# Reading a nanobody interface, swap by swap

A binding site rich in charged side chains poses a chemical problem. Those groups are comfortable in water, so a binder that covers them must make up for the water it displaces while also fitting the nonpolar groups in between. The site here is a largely helical surface on a guanylate cyclase domain-containing protein from unclassified Elusimicrobiota, and the binder is a nanobody (VHH) of 118 residues.

Target sequence: MRKKTGGMTTKQFFGLVRGRNARNAAAVDARINKACGAELTVVSCDSSGFSRKTHEHGIIEFMDNMVKCHDALEKIVARHDGITLSDKADNLMLTFAEPLKAAACCIEMHRWLKRRNRSVPERKKYNICVGIHHGPLLRFADDAYGPAVNVAFKLGEDVAGKDDLMITGQVNEIIKKKFRTDYSRHVTIGGVTFDVYKVKYR

Starting nanobody: EVQLVESGGGLVQPGGSLTLSCAASGSIDFPYNMAWYRQAPGKKRELVAGIVFVGSAIYADSVKGRFTISRDNAKNSVYLQMNSLRAEDTAVYYCAVQGSLSDEPDHWGQGTLVTVSS

Predicted starting complex, target first:
């Protein structure tokens, strides 16, 4: 279950965009940026082994297990003042006002899953791959778009392995004050190269 | 090893206030969450309030609006301000450290008795 906030929906956003033209572009853009513009920490949580486990055990059984885990994870997110903005298929998109809260939340989510997994059979174990970036985006009641979202998703989907917490250098500069991080690699996303770090936790 | 030392328990009249303190020491895995639990005679130990390392607090419904949890990370300490105390708040209060507030604690203190009685 995601927690909805007020504000412009994606349907309303696309309505404004459909009415955008050369004469009104500045006014439409200002209205959209005022209503939806934000700088937030975005977290992408991807399900580890989704394709393999759905092939081996069936998609309904996997989704049943995943939804129950996601319900528990969303409670952890709320405790860290995070918002579960999207819970679709094998991904959770979370937003936080600041990177410190996001990092602490993601570590707690990994720890909760690790402990939970000790008491279930292998086919029911559930793990996530996590990416974090902080930056500008458009935030809607039901979704978010923008560069910060794209970077976080690339990290979660393609860079983070099982139980990893991968962050960009921009996030690292803030959270390294309280958390241990190790340099991992650089990655190119949309023509921009980012240094990526791995958060250490136990 | 992690050690937790509670203080501040005692006897108080209904409507009164107490502040509980707990200092954690030893090798604590960062980040960590802290919580207060309580156990009344003949009852299960229950979560009273929890606080995440860098975020918000949670409260049992029975104490919302009356109790406030806070922490001082420089001192590895957690506090419970208890106001408007009632007879049903009488219990041994335990400080705890845990990796997730959704799990059982990893470490417990010895407990401090709070008695609310006329």
């Amino acid at each position: 279950m995601r927690k909805k906030t007020g504000g412009m929906t994606t349907k309303q956003f696309f309505g404004l965009v459909r009415g955008r033209n050369a004469r009104n572009a500045a006014a439409v853009d200002a209205r959209i940026n005022k209503a939806c513009g934000a700088e937030l920490t975005v977290v992408s949580c991807d399900s580890s082994g989704f394709s393999r486990k759905t092939h081996e055990h069936g998609i309904i059984e996997f989704m049943d297990n995943m939804v129950k885990c996601h319900d528990a994870l969303e409670k952890i997110v709320a405790r860290h003042d995070g918002i579960t903005l999207s819970d679709k298929a094998d991904n959770l998109m979370l937003t936080f006002a600041e990177p410190l809260k996001a990092a602490a939340c993601c570590i707690e989510m990994h720890r909760w899953l690790k402990r939970r997994n000790r008491s279930v059979p292998e086919r029911k174990k559930y793990n996530i791959c996590v990416g974090i970036h902080h930056g500008p985006l458009l935030r809607f009641a039901d979704d978010a778009y923008g560069p910060a979202v794209n970077v976080a998703f690339k990290l979660g989907e393609d860079v983070a392995g099982k139980d990893d917490l991968m962050i960009t250098g921009q996030v690292n500069e803030i959270i390294k004050k309280k958390f241990r991080t190790d340099y991992s690699r650089h990655v190119t996303i949309g023509g921009v190269t980012f240094d990526v770090y791995k958060v250490k936790y136990r | 090893e992690v050690q937790l030392v509670e203080s501040g328990g005692g006897l108080v009249q209904p409507g009164g206030s107490l502040t509980l303190s707990c200092a954690a020491s030893g090798s604590i895995d960062f980040p960590y969450n802290m919580a207060w639990y309580r156990q009344a005679p003949g009852k299960k130990r229950e979560l009273v309030a929890g606080i995440v390392f860098v975020g918000s607090a949670i409260y049992a419904d029975s104490v919302k609006g009356r109790f406030t949890i806070s922490r001082d990370n420089a001192k590895n300490s957690v506090y419970l301000q208890m106001n408007s105390l009632r007879a049903e708040d009488t219990a041994v209060y335990y400080c705890a450290v845990q990796g997730s507030l959704s799990d059982e604690p990893d470490h417990w203190g010895q407990g401090t008795l709070v008695t609310v009685s006329s």

All structures and changes in binding described here are computed by a model, not measured. Residues are numbered sequentially along each chain, without an antibody numbering scheme. Every swap is in the binder, whose three recognition loops are CDR1, CDR2 and CDR3. Each design is made from the best design so far and compared with it.

## 1. V52L

Q: What happens when V52 in CDR2 grows into leucine?

A: The design ranks worse than the start. V52 rests against target R79 and H80, whereas with leucine the model cannot place the nanobody reliably. That leaves no new contacts to read, though a shortage of room for the extra carbon is plausible. Valine stays.

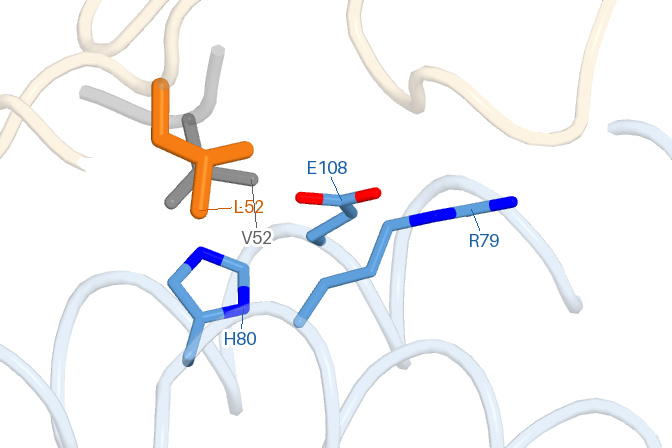
V52L beside target R79, H80 and E108, with the old side chain in gray, the new one in orange and target residues in blue. The close-ups each come from a single predicted structure, whose polar contacts are dashed; only those that persist from model to model count as bonds in the text.

## 2. E104D

Q: Does shortening E104 in CDR3 to aspartate matter?

A: Yes, E104D outperforms the start in silico and is carried forward. Both residues hydrogen-bond to target R115 through their backbone, so the contacts do not explain the gain. A shorter, less flexible side chain may simply suit this part of the loop.

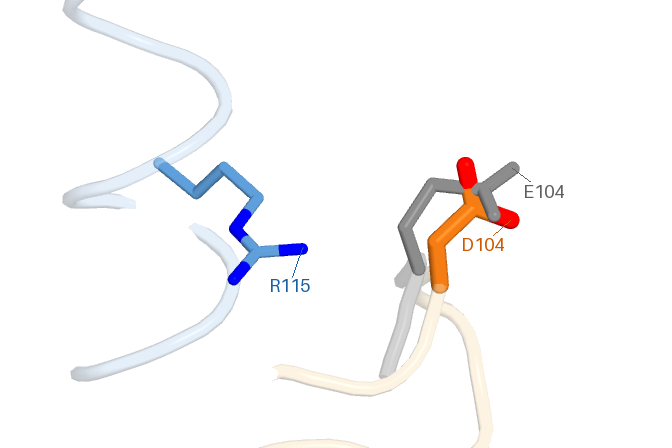
E104D shown with target R115.

## 3. D29E

Q: How does lengthening D29 in CDR1 to glutamate fare?

A: It is predicted to bind worse, so D29 remains. Either acid lies against target R202 and forms a salt bridge, a close pairing of opposite charges. Next door, however, binder F30 loses contact with target F179. Keeping the bridge with a longer side chain may nudge the loop out of position.

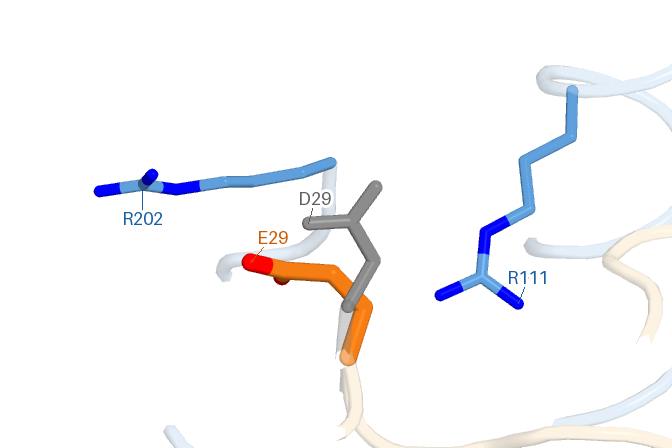
D29E with target R111 and R202.

## 4. L101F

Q: What does an aromatic ring do in place of L101 in CDR3?

A: L101F underperforms the best design so far in silico and is dropped. The leucine's backbone hydrogen-bonds to target E108, while phenylalanine only grazes target R79 and E108. Binder P31 gains contact with target A104, but binder F30, V54 and I58 part from target F179, A104 and R79, respectively. Such scattered changes suggest that the ring shifts how the nanobody sits.

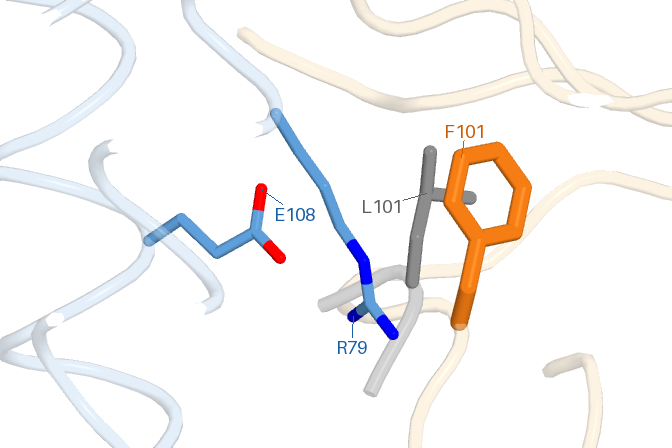
L101F alongside target R79 and E108.

## 5. D104P

Q: What if D104 in CDR3 becomes proline?

A: The design ranks about the same, and aspartate is retained. The backbone hydrogen bond to target R115 gives way to proline leaning against that arginine, and binder V54 loses touch with target A104. A negative charge seems dispensable here. Aspartate and proline are both more compact than glutamate, which may matter more.

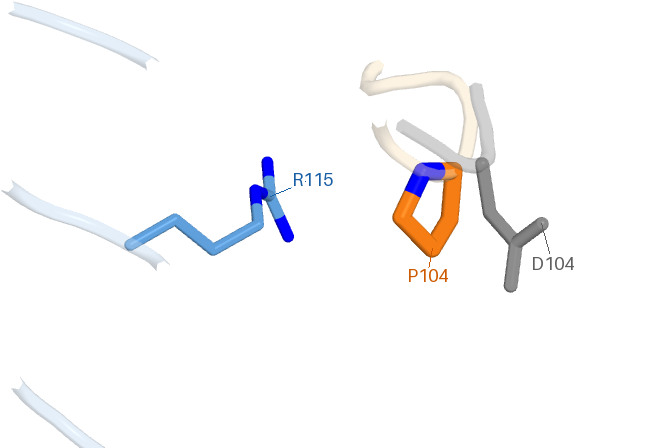
D104P next to target R115.

## 6. I58T

Q: How does polar threonine compare with I58 in CDR2?

A: Predicted binding is essentially unchanged, and the swap is not kept. Isoleucine touches target R79, while threonine makes no lasting contact with the target. This particular contact therefore appears to contribute little.

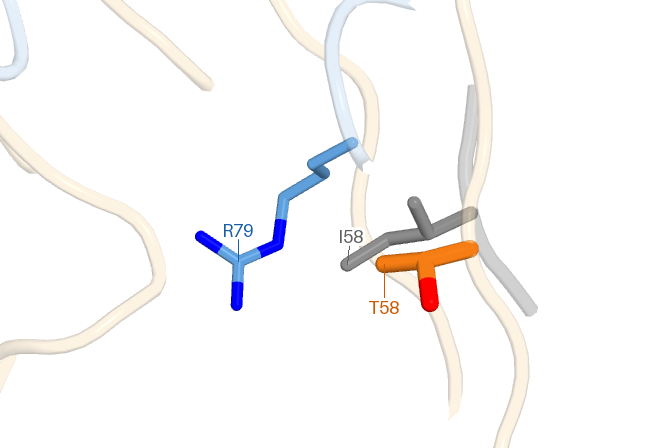
I58T with target R79.

## 7. N33K

Q: What follows from replacing N33 in CDR1 with lysine?

A: This design ranks far worse, leaving N33 in place. Asparagine hydrogen-bonds to target E108, and the lysine variant yields no trustworthy model of the complex. Lysine could in principle pair with glutamate, but it may be too long for this spot. Opposite charges help only when the geometry lets them meet.

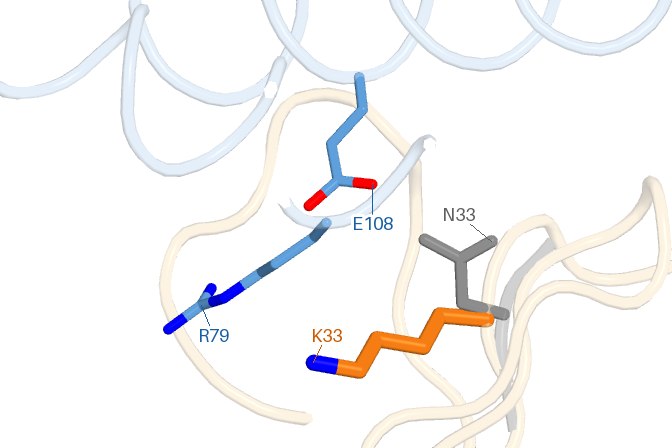
N33K laid onto the earlier design's pose, with target R79 and E108.

## 8. S102K

Q: How does lysine fare in place of S102 in CDR3?

A: S102K is predicted to bind far worse and is set aside. Serine makes a hydrogen bond to target R79, but with lysine the nanobody's placement becomes uncertain. A likely reason is that a long, positively charged side chain both crowds and repels the arginine.

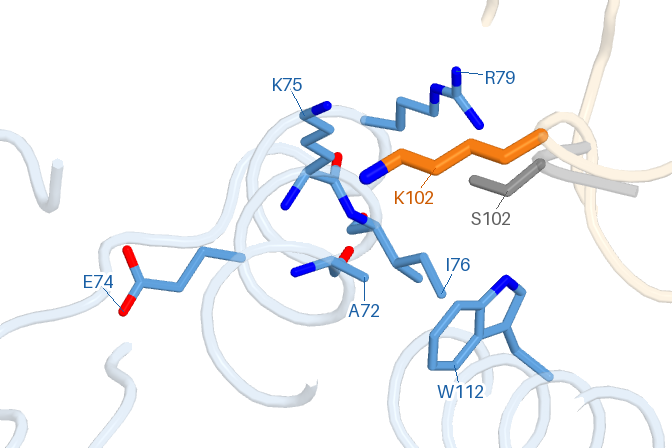
S102K overlaid on the earlier design's pose, among target A72, E74, K75, I76, R79 and W112.

## 9. S102D

Q: What does aspartate do at the same CDR3 position?

A: It ranks better, making this the best design so far. Serine's hydrogen bond to target R79 becomes a salt bridge. Elsewhere, binder P31 meets target A104 as binder V54 leaves it, and binder S56 gains a backbone-to-backbone hydrogen bond with target R79. Aspartate above serine, and serine far above lysine, is the order expected if charge pairing with the arginine governs this position.

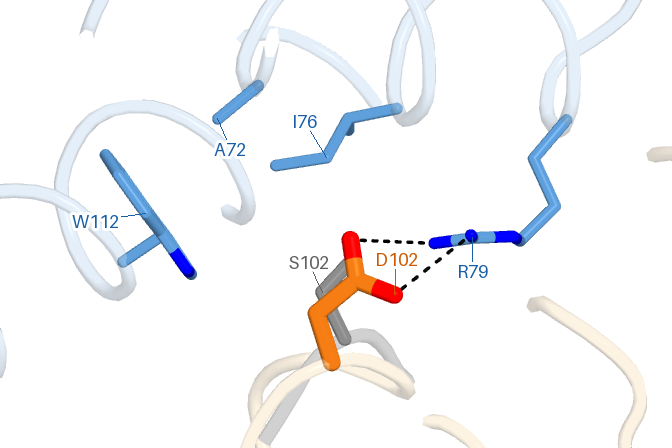
S102D among target A72, I76, R79 and W112.

## 10. F30G

Q: What happens when F30 in CDR1 is cut back to glycine?

A: The two designs perform about equally in silico, and F30 stays. Phenylalanine lies against target K178 and F179, and its backbone hydrogen-bonds to target R111. Glycine keeps only a faint contact with that arginine. Meanwhile, binder F53 settles against target F179, which may compensate for the missing ring.

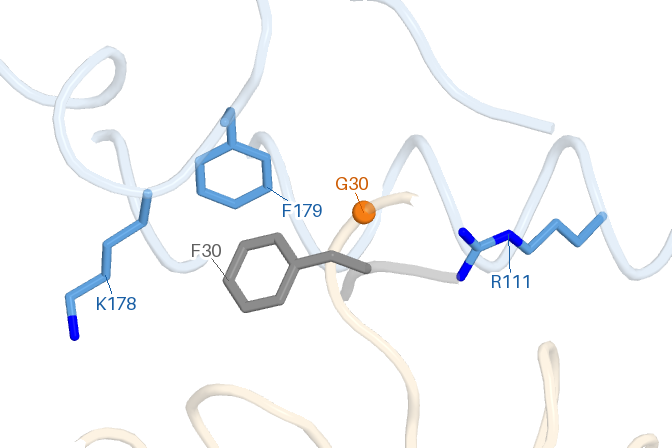
F30G with target R111, K178 and F179.

## 11. S56K

Q: How does the design respond when S56 in CDR2 becomes lysine?

A: It is predicted to bind better, and S56K is carried forward. Like serine, lysine contacts target R79 and shares a backbone-to-backbone hydrogen bond with it. Where serine hydrogen-bonds to target D81, lysine lies along that acid and forms a salt bridge. The added contact and charge pairing probably account for the gain.

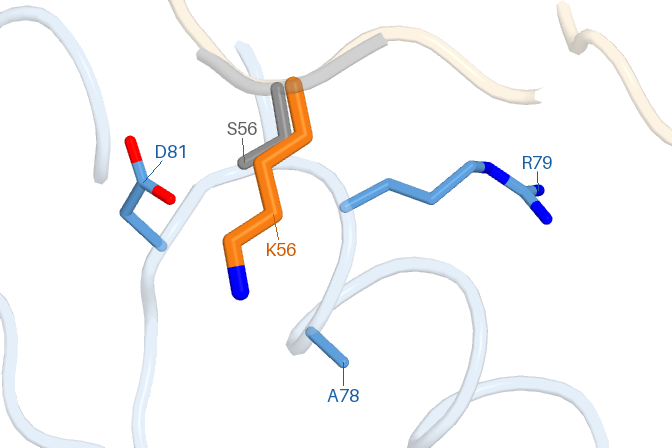
S56K beside target A78, R79 and D81.

## 12. V52H

Q: What comes of putting histidine in place of V52 in CDR2?

A: V52H underperforms by a wide margin in silico, so valine is kept. Valine's fit against target R79 and H80 gives way to a complex that cannot be modelled with confidence. Leucine and histidine are both larger than valine, which points to a tight space, and a rigid, polar ring may be especially hard to accommodate.

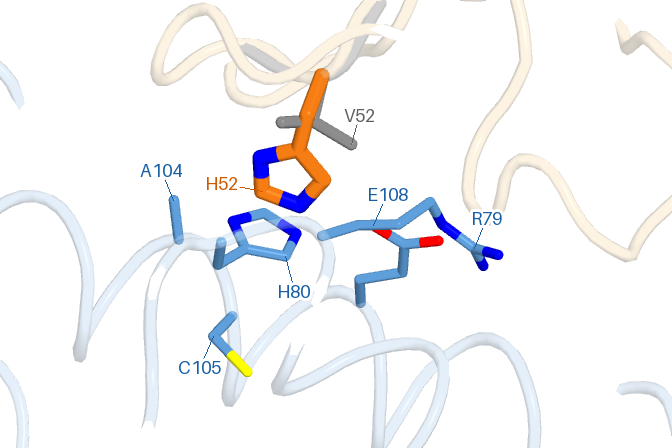
V52H placed on the earlier design's pose, with target R79, H80, A104, C105 and E108.

## 13. F53Y

Q: Does adding a hydroxyl to F53 in CDR2, making tyrosine, change anything?

A: Yes, the design ranks better and becomes the best design so far. Phenylalanine sits against target K178, whereas tyrosine only brushes it, so the contacts offer no explanation. A more polar ring might be more comfortable facing water, but that is conjecture.

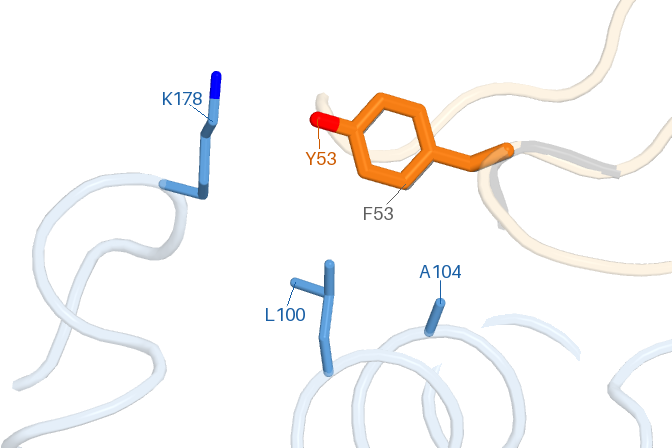
F53Y with target L100, A104 and K178.

## 14. N33D

Q: How does aspartate compare with the similarly shaped N33 in CDR1?

A: N33D is predicted to bind worse and is not adopted. The hydrogen bond to target E108 is replaced by two negative charges close together, and binder L101 also loses its backbone hydrogen bond to that glutamate. Repulsion is the likely cause. Taken with N33K, this suggests that the position suits a compact, neutral hydrogen-bond donor.

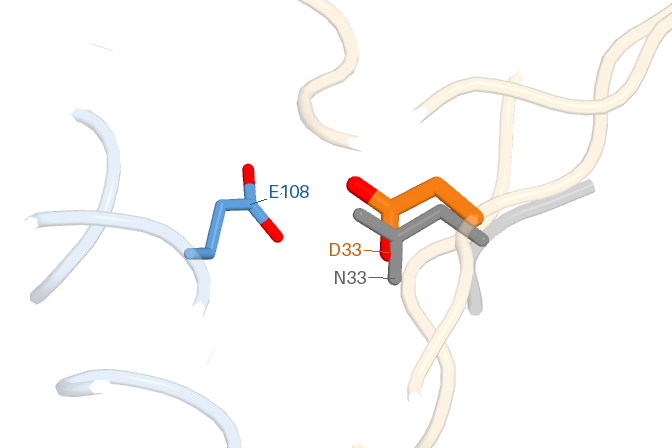
N33D next to target E108.

## 15. K56W

Q: What if tryptophan replaces K56 in CDR2?

A: The swap ranks far worse, and lysine stays. Although lysine sits near the like charge of target K3, it has a salt bridge to target D81 and a backbone hydrogen bond to target R79. Tryptophan merely rests against the arginine. Binder P31 and V52 also lose contact with target A104 and R79, respectively, so the bulky ring seems to disturb the wider fit as well as removing polar bonds.

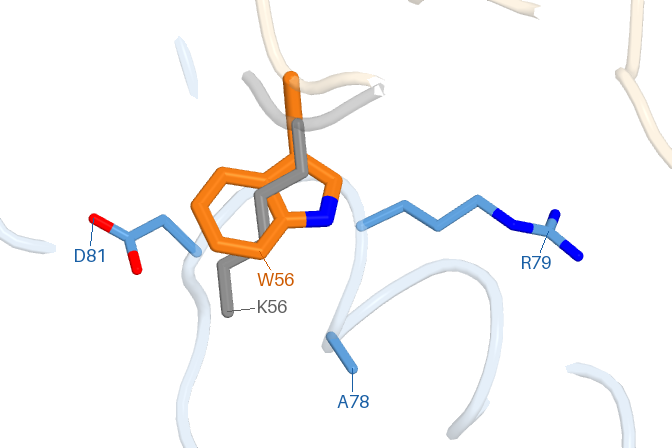
K56W alongside target A78, R79 and D81.

## 16. V54L

Q: What is the effect of enlarging V54 in CDR2 to leucine?

A: The design ranks about level with the best design so far, which keeps its valine. Both side chains nestle against target L100 and K101, so there appears to be room for either. Binder K56 loses its salt bridge to target D81 without an evident penalty, a caution against crediting any one bond too heavily.

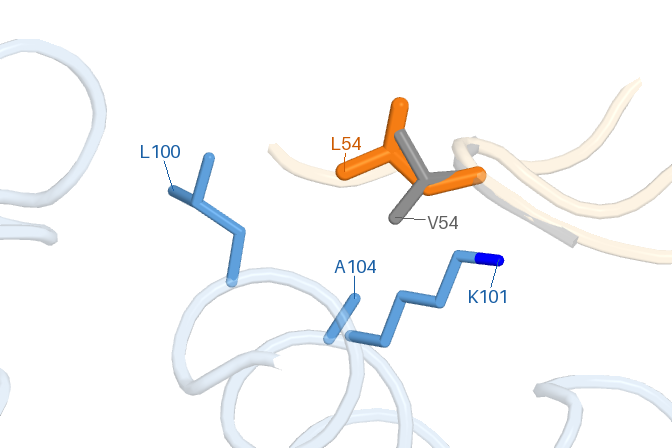
V54L with target L100, K101 and A104.

## The resulting design

The best design overall is design 13, which carries E104D, S102D, S56K and F53Y. It ranks far better than the start, and its interface is predicted with confidence.

Final nanobody: EVQLVESGGGLVQPGGSLTLSCAASGSIDFPYNMAWYRQAPGKKRELVAGIVYVGKAIYADSVKGRFTISRDNAKNSVYLQMNSLRAEDTAVYYCAVQGSLDDDPDHWGQGTLVTVSS

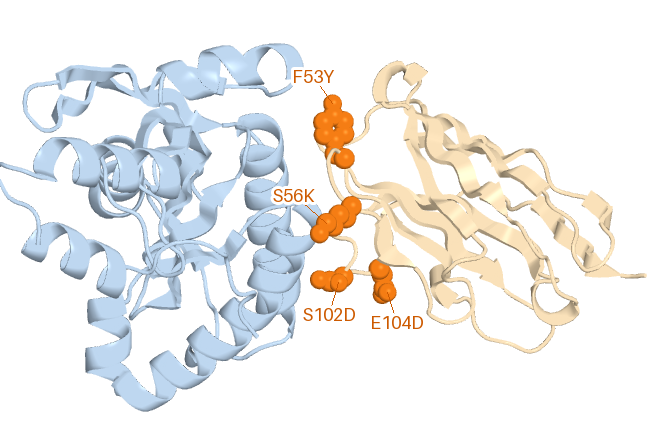
The whole final complex, with the target in pale blue, the binder in pale orange and the side chains that differ from the start as orange spheres.

## What this target wants from a binder

The predictions favor charges matched to their immediate neighbors. Binder D102 pairs with target R79, binder D29 with target R202, and binder K56 with target D81. Binder D103, D104 and D106 gather around target R115, with D106 supplying the salt bridge. Aspartate ranks above glutamate at binder positions 29 and 104, although proline serves about as well at 104.

Around target E108, the models favor neutral hydrogen bonding, supplied by binder N33, S100 and the backbone of L101. Close nonpolar fit comes from the small binder V52 against target R79 and H80, and from binder P31 against target A104, I107 and F179. Binder P31, S100, D103 and D106 are never swapped, so their importance rests on modelled contacts alone. Tyrosine is preferred to phenylalanine at binder position 53, while positions 30, 54 and 58 each tolerate the one alternative tried.

In the binder, the predictions argue against larger side chains at 52, aromatic bulk at 56 or 101, lysine at 102, and either lysine or aspartate at 33. They favor side chains that suit both the neighboring charge and the space available.